User: The target is a bacterial antibiotic biosynthesis monooxygenase.

Target sequence: MLLLKIATTRTWHGIVPIEKAEAFQNYLKNTGIAEAKALSGNKGAYIYSLSQGEFEHFFMVSYWENIKSIHSFAGSNPHIAVTYPEDNKYCLISDPIVLHHEVQKVPLEFPLYL

Starting minibinder sequence: HNKSREELLVEYAAASEAMVRALVNYIDVAYDNGGGEMNPEEKEALERFKSAIDTFFRVLRLLQ

The predicted pose of the binder on its target:
């Protein structure tokens, strides 16, 4: 019996100094989140964050119909993080590799609060 | 402190993957249980995610 997969999730992780966290969250909402949600095949895009020590961790979790639909957002090498010139404004430490997972569920609204 | 930079980079990649997998699992568990009071399964998944973040940060500090 084949497992039925309904989406591919793309998860990006990065860290900013905690004093930059509010500004970076707004930046991520208006760039990565907005751009992903505007593309055909996107099933949702969400920010999750939490503080640890002097840093704020950010996770951008986006859901896509399939890997082909991710190419319109991330290009031909979707496992490589997309970088922007303004990232340095926030002292961003971005993971260079973006992980993808097949999932059977896509949330209608992101349920996580910390 | 007896680990090489190469060993630490391997640990970094593993810790990053474990952290992201724990997050995806926590999202799945939280979605199944709705938005109400956190049940034991949700609490366990959240604690595993937080522990994975601690491990990741520890490895990151050793690389810097």
């Amino acid at each position: 019996m084949l497992l039925l997969k309904i989406a591919t999730t793309r998860t990006w992780h990065g860290i900013v100094p905690i004093e930059k966290a509010e500004a970076f969250q707004n930046y991520l909402k208006n760039t990565g989140i907005a751009e992903a949600k505007a593309l055909s095949g996107n099933k949702g895009a969400y920010i999750y964050s939490l503080s640890q020590g002097e840093f704020e961790h950010f996770f951008m979790v986006s859901y896509w119909e399939n890997i082909k639909s991710i190419h319109s957002f991330a290009g031909s090498n979707p496992h490589i993080a997309v970088t922007y010139p303004e990232d340095n404004k926030y002292c961003l430490i971005s993971d260079p590799i973006v992980l993808h997972h097949e999932v059977q569920k896509v949330p209608l609204e992101f349920p996580l609060y910390l | 402190h007896n680990k090489s930079r190469e060993e630490l980079l391997v640990e970094y990649a593993a810790a990053s993957e474990a952290m992201v997998r724990a997050l995806v699992n926590y999202i799945d568990v939280a979605y199944d249980n709705g938005g109400g009071e956190m049940n034991p399964e949700e609490k366990e998944a959240l604690e595993r995610f937080k522990s994975a973040i601690d491990t990741f940060f520890r490895v990151l500090r050793l690389l810097q």

Advisor: Every structure described here, and every gain, loss or lack of change in binding, is a computed estimate rather than a measurement.

User: What does D32E do in the binder's first helix?

Advisor: D32E leaves predicted affinity about the same. Binder Asp32 forms a salt bridge with target Lys105, and the longer glutamate keeps that bridge while also resting against the lysine. Some contacts shift elsewhere, with binder Ile27, for example, trading target Phe110 for Tyr48. The swap conserves the charge and shows no clear advantage, so the starting design remains the parent sequence.

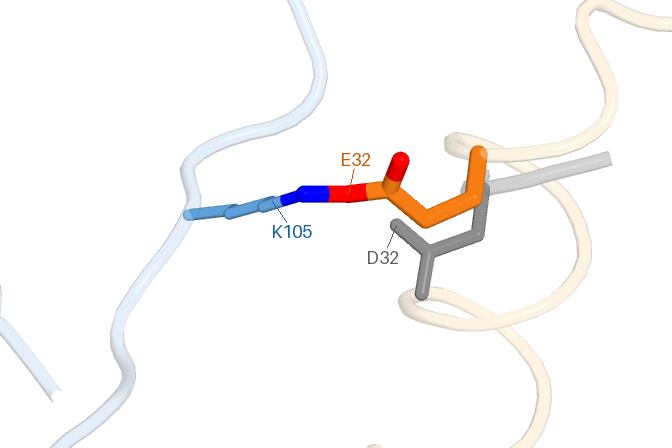
D32E beside target Lys105, with the old side chain in gray, the new one in orange and the target in blue. Here and below, any dashes link polar atoms that lie close in one sampled model; a bond that most other predictions lack is treated as absent in the text.

User: What about L23W, in the same helix?

Advisor: This variant is predicted to bind worse. Binder Leu23 sits against Tyr48 and Phe59 on the target's strands. The model cannot place the tryptophan variant reliably, so there are no new contacts to compare. One possibility is that the bulky indole does not fit a space that suits leucine. The parent sequence keeps Leu23.

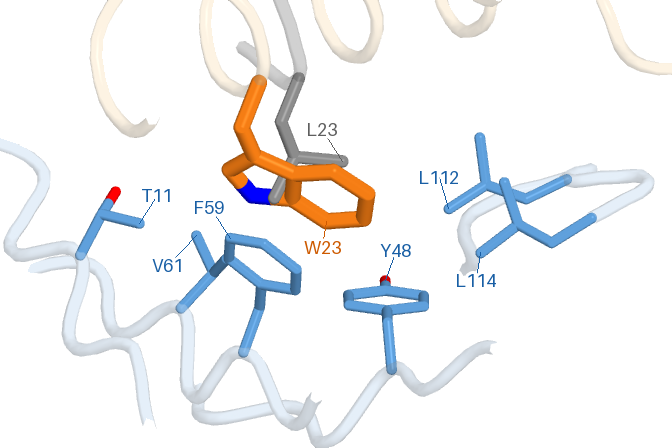
L23W among target Thr11, Tyr48, Phe59 and Val61.

User: How does F56W fare in the second helix?

Advisor: F56W is predicted to improve binding by a large margin. Binder Phe56 lies against target His13 and His57. Tryptophan keeps both, reaches target Ile15 and forms a hydrogen bond to target Asp95. Its indole offers a broader surface and an NH donor that phenylalanine lacks, which probably suits this mix of nonpolar and polar neighbors. The gain comes despite some losses elsewhere, including the contact between binder Phe57 and target Gln52. This variant becomes the parent sequence.

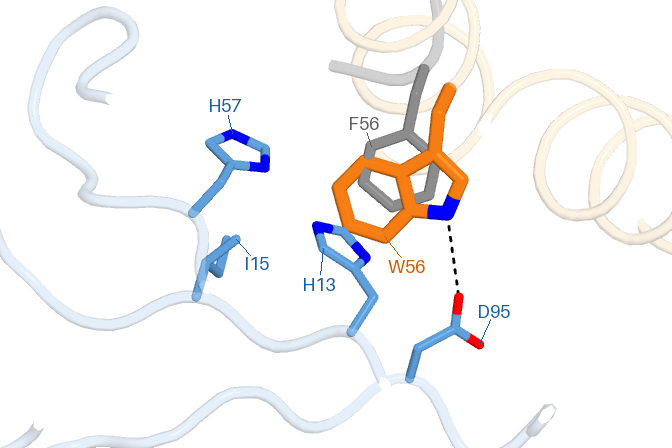
F56W with target His13, Ile15, His57 and Asp95.

User: What happens with I27A?

Advisor: Predicted affinity decreases. In the parent sequence, Ile27 on the first helix nestles against target Tyr48 and Val61. Alanine loses both and touches target Phe110 instead. Binder Phe49 picks up a contact with target Tyr48, but that apparently does not replace the hydrophobic bulk of isoleucine. Ile27 stays.

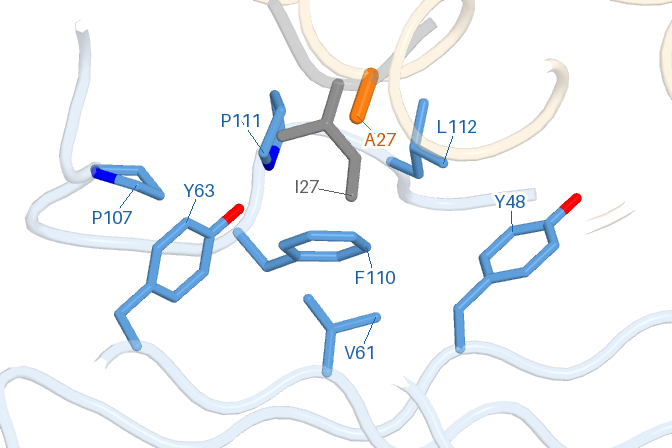
I27A surrounded by target Tyr48, Val61, Pro107, Phe110 and Pro111.

User: And G34D, in the loop between the binder's helices?

Advisor: The model finds it about as likely to bind as the parent sequence. Neither glycine nor aspartate holds a lasting contact with the target here, so the added charge seems to have no partner. Binder Arg21 loses its contact with target His101 at no evident cost. The substitution is not carried forward.

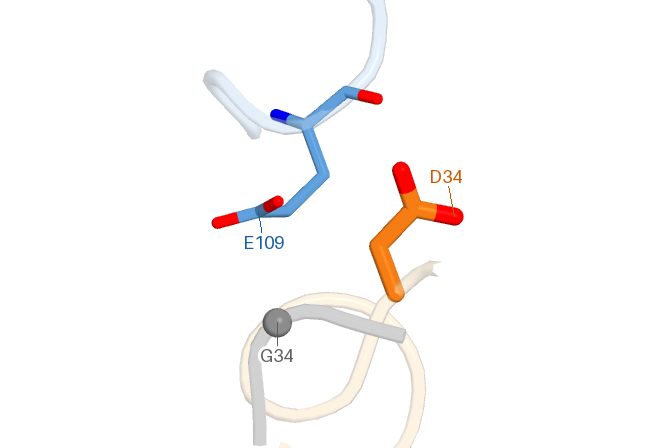
G34D shown with target Glu109.

User: What is the effect of L60W?

Advisor: L60W is predicted to improve binding. Binder Leu60, near the end of the second helix, has no persistent contact with the target. Tryptophan reaches target Ile15, Phe55 and Ile93, and binder Phe57 regains its contact with target Gln52. The larger ring likely covers a hydrophobic patch beyond leucine's reach, one helical turn from binder Trp56. The parent sequence now carries F56W+L60W.

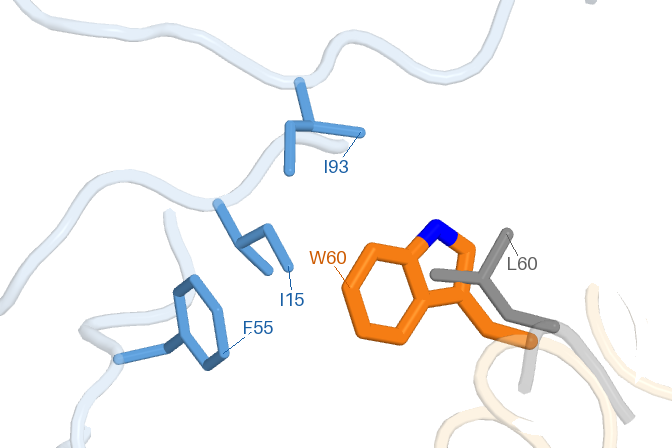
L60W with target Ile15, Phe55 and Ile93.

User: How does Y26F compare with that parent sequence?

Advisor: Predicted binding is essentially unchanged. Binder Tyr26, in the first helix, makes a hydrogen bond to the backbone of target Tyr113 and leans on Tyr113 and Leu114. Phenylalanine lacks the hydroxyl and keeps no stable target contact. The contacts alone do not explain why this costs so little, though the very end of the target chain may be a loose anchor. Tyr26 is retained.

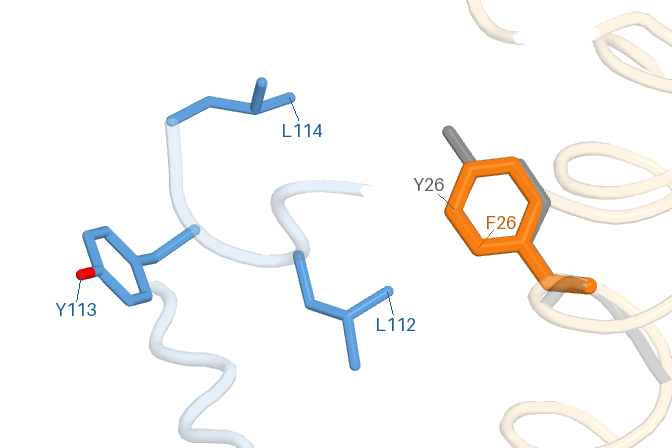
Y26F near target Leu112, Tyr113 and Leu114.

User: What does F57Y do?

Advisor: It has a neutral effect on predicted affinity. Binder Phe57, in the second helix, rests on target Gln52 and Phe55, and tyrosine does the same. The added hydroxyl gains no hydrogen bond to the target, so the two rings appear to do equivalent work. The parent sequence keeps Phe57.

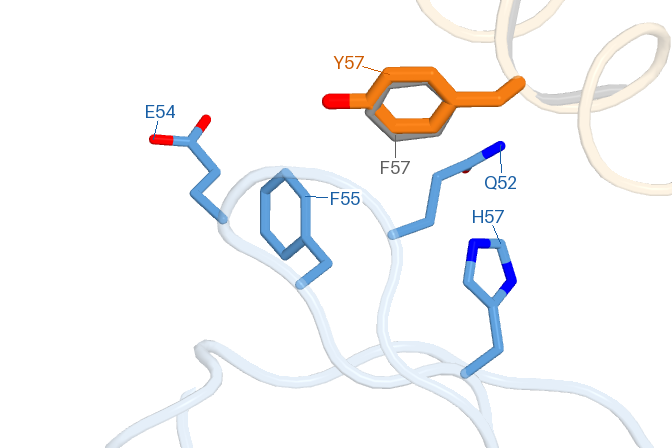
F57Y with target Gln52, Glu54, Phe55 and His57.

User: What about G36N in the binder's loop?

Advisor: G36N is predicted to bind about as well as the parent sequence. Binder Gly36 does not consistently touch the target, and neither does asparagine, whose amide finds no steady partner there. Glycine stays.

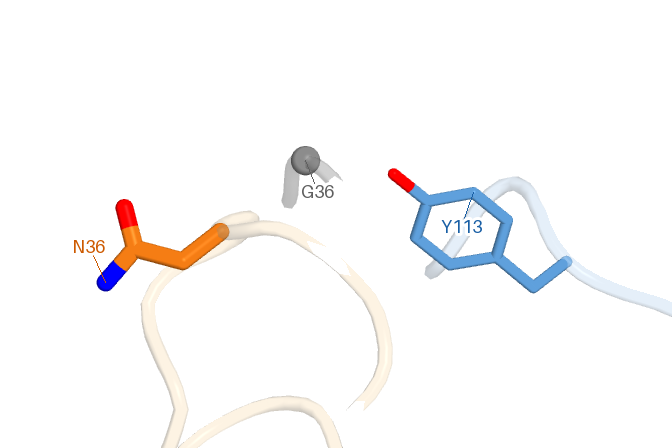
G36N shown with target Tyr113.

User: How does A30W turn out?

Advisor: Predicted affinity holds level. Binder Ala30, late in the first helix, only grazes target Pro111 and Leu112. Tryptophan spreads over target Glu109, Phe110 and Pro111, and binder Tyr26 also gains a contact with that proline. More contact does not always bring a predicted gain, and these contacts do not reveal why none appears. The parent sequence is unchanged.

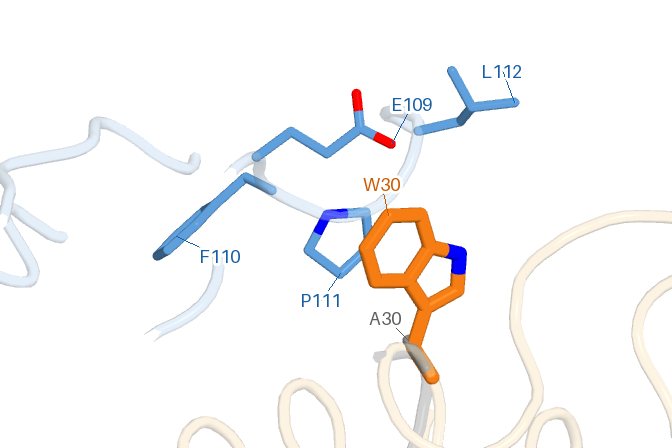
A30W alongside target Glu109, Phe110, Pro111 and Leu112.

User: And E17N, earlier in that helix?

Advisor: It is predicted neither to improve nor to impair binding. Binder Glu17 brushes target Leu99 and His101. Asparagine settles against Leu99, while binder Tyr12 gains a contact with target Ile97 and binder Leu46 loses target Leu114. The glutamate has no salt bridge to the target, which may be why its charge is dispensable. The substitution is not adopted.

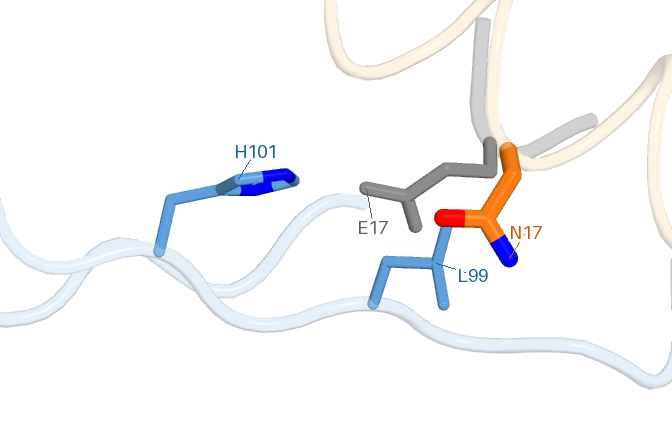
E17N with target Leu99 and His101.

User: What does the model make of F57H?

Advisor: By the model, this variant is no more or less likely to bind. Histidine preserves the contacts of binder Phe57 with target Gln52 and Phe55, also touches target His57, and forms hydrogen bonds to target Gln52 and His57. Those bonds may only repay the cost of taking a polar ring out of water. With phenylalanine, tyrosine and histidine faring alike, the parent sequence keeps Phe57.

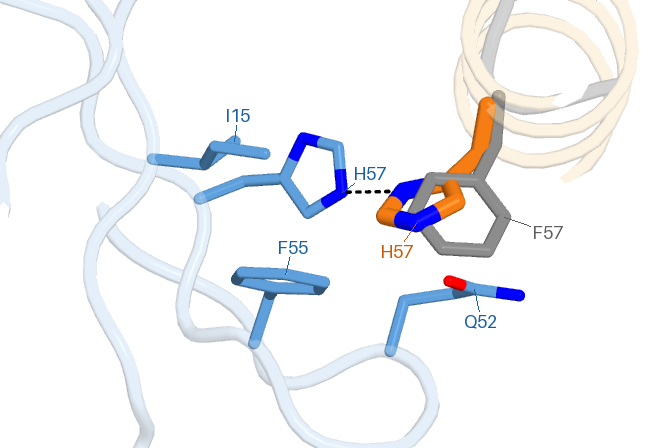
F57H among target Ile15, Gln52, Phe55 and His57.

User: What happens with D32W?

Advisor: Predicted binding stays about where it is. In the current parent sequence, Asp32 both touches target Lys105 and forms a salt bridge with it. Tryptophan lies against the lysine but cannot pair with its charge in the same way. Taken with D32E, this suggests that the bridge contributes little, or that contact with the ring makes up for it. Asp32 remains.

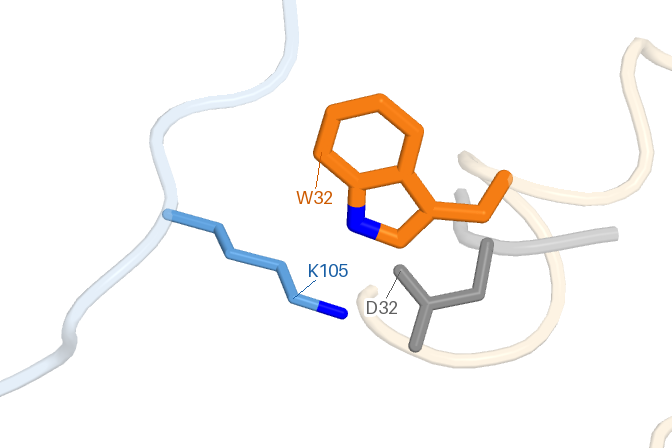
D32W beside target Lys105.

User: How about L46I in the second helix?

Advisor: L46I makes no appreciable difference to predicted affinity. Binder Leu46 contacts target Leu114, whereas isoleucine gives that up and just skims target Tyr48. As with Y26F, contact with the target's tail appears to matter little. Leu46 is kept.

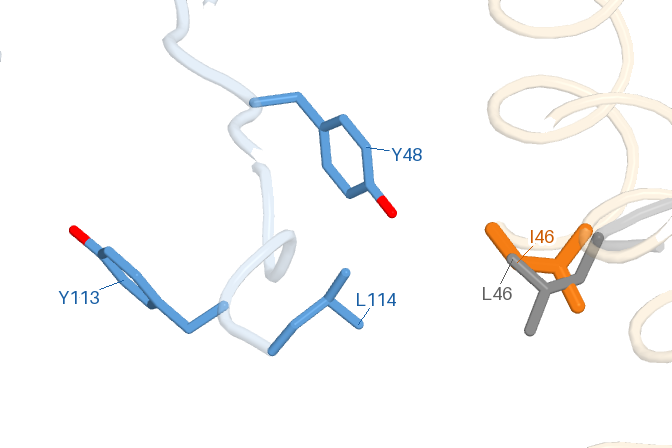
L46I with target Tyr48, Tyr113 and Leu114.

User: What does G36S do?

Advisor: The variant is predicted to bind much like the parent sequence. Where the loop glycine has no lasting contact, serine makes a glancing one with target Tyr113, probably too faint to matter. It is not carried forward.

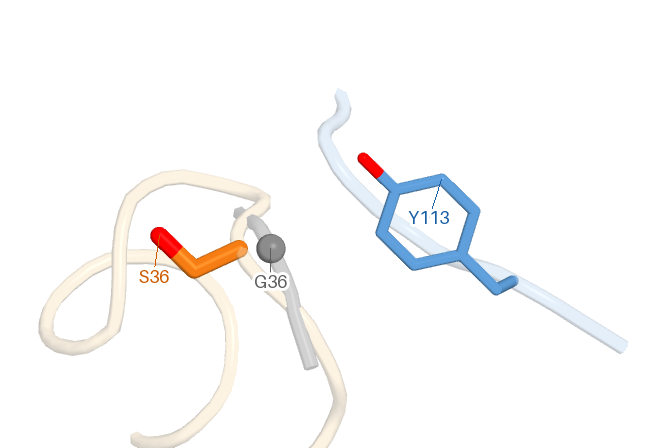
G36S near target Tyr113.

User: And G36D at the same position?

Advisor: Predicted affinity is again about the same. Aspartate, like glycine, holds no regular contact with the target. The similar results for asparagine, serine and aspartate suggest that this binder position lies outside the working interface. Gly36 stays.

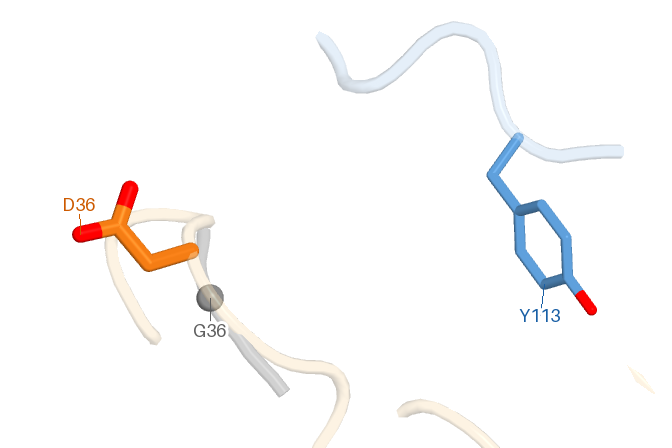
G36D shown with target Tyr113.

User: What is the effect of Y31D?

Advisor: Predicted affinity increases. Binder Tyr31, near the end of the first helix, lies against target Lys105 and Pro107. Aspartate keeps the proline contact, forms a salt bridge with Lys105 and makes hydrogen bonds to the backbone of target Leu108 and Glu109. A short carboxylate probably suits this loop because it can accept bonds from backbone NH groups while pairing with a nearby positive charge. Elsewhere, binder Leu23 and Tyr26 gain contact with target Tyr48, and Tyr26 with target Pro111, while binder Asp32 no longer rests on Lys105 but keeps its salt bridge. Y31D joins the parent sequence.

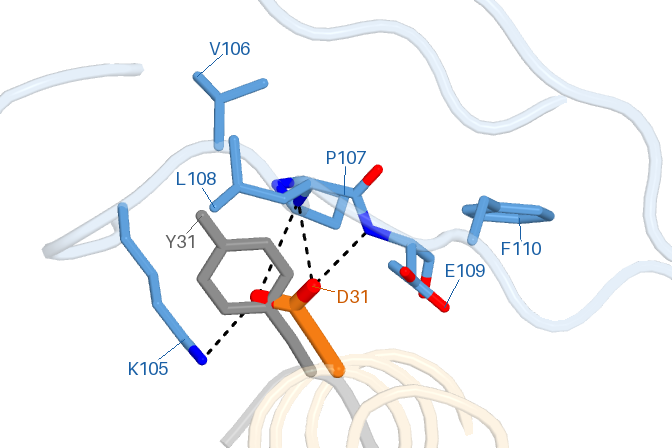
Y31D with target Lys105, Pro107, Leu108 and Glu109.

User: How does L23Y fare?

Advisor: L23Y is predicted to impair binding severely. Binder Leu23 contacts target Tyr48 and Phe59, and tyrosine touches these as well as target Thr11 and Val61. Farther along the helix, however, binder Tyr26 loses target Pro111, binder Ile27 loses target Pro107, and binder Asp31 loses its hydrogen bond to the backbone of target Leu108. The ring may wedge the helix away from that target loop, and a lack of room would also fit the L23W result. Leu23 stays.

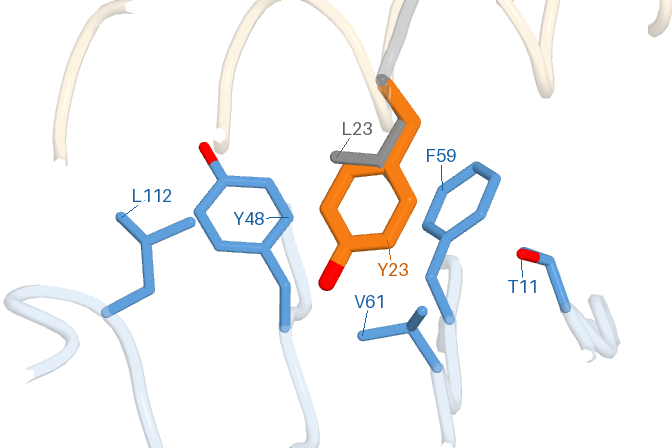
L23Y among target Thr11, Tyr48, Phe59 and Val61.

User: Which variant is best overall?

Advisor: It is Y31D+F56W+L60W, which has a confidently modelled interface and is predicted to bind far better than the starting design.

Its sequence is: HNKSREELLVEYAAASEAMVRALVNYIDVADDNGGGEMNPEEKEALERFKSAIDTWFRVWRLLQ

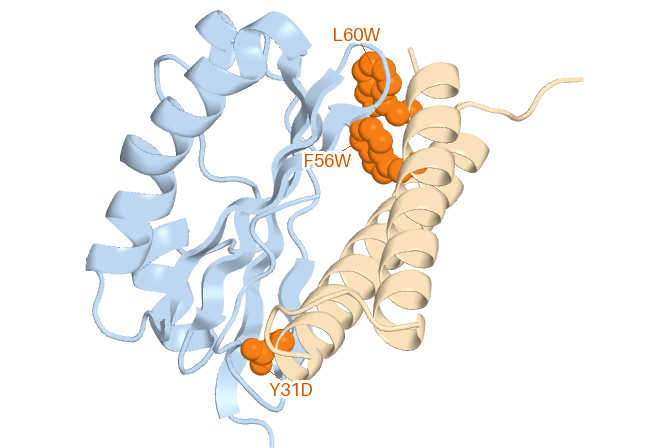
The whole final complex, with the target in pale blue, the binder in pale orange and the Y31D+F56W+L60W side chains as orange spheres.

User: What does this target want from a binder?

Advisor: On the binder's second helix, the predictions favor tryptophan at positions 56 and 60. Trp56 combines contact with target His13, Ile15 and His57 with a hydrogen bond to target Asp95, while Trp60 covers target Ile15, Phe55 and Ile93. On the first helix, they favor medium-sized aliphatic side chains, with Leu23 against target Tyr48 and Phe59, and Ile27 between target Val61 and the loop around Phe110. At binder position 31, they prefer aspartate to tyrosine, pairing it with target Lys105 and the nearby backbone.

Binder Met19, Val20, Phe49 and Ile53 add hydrophobic contacts with the target's strands, and binder Tyr12 and Asp54 make hydrogen bonds to target Asp95 and Gln52, respectively, though no variant tests these positions. The substitutions tried at binder positions 17, 26, 30, 32, 34, 36, 46 and 57 leave predicted binding about the same, even when they add contacts. What the predictions disfavor is shrinking binder Ile27 to alanine or placing a large aromatic ring at binder position 23.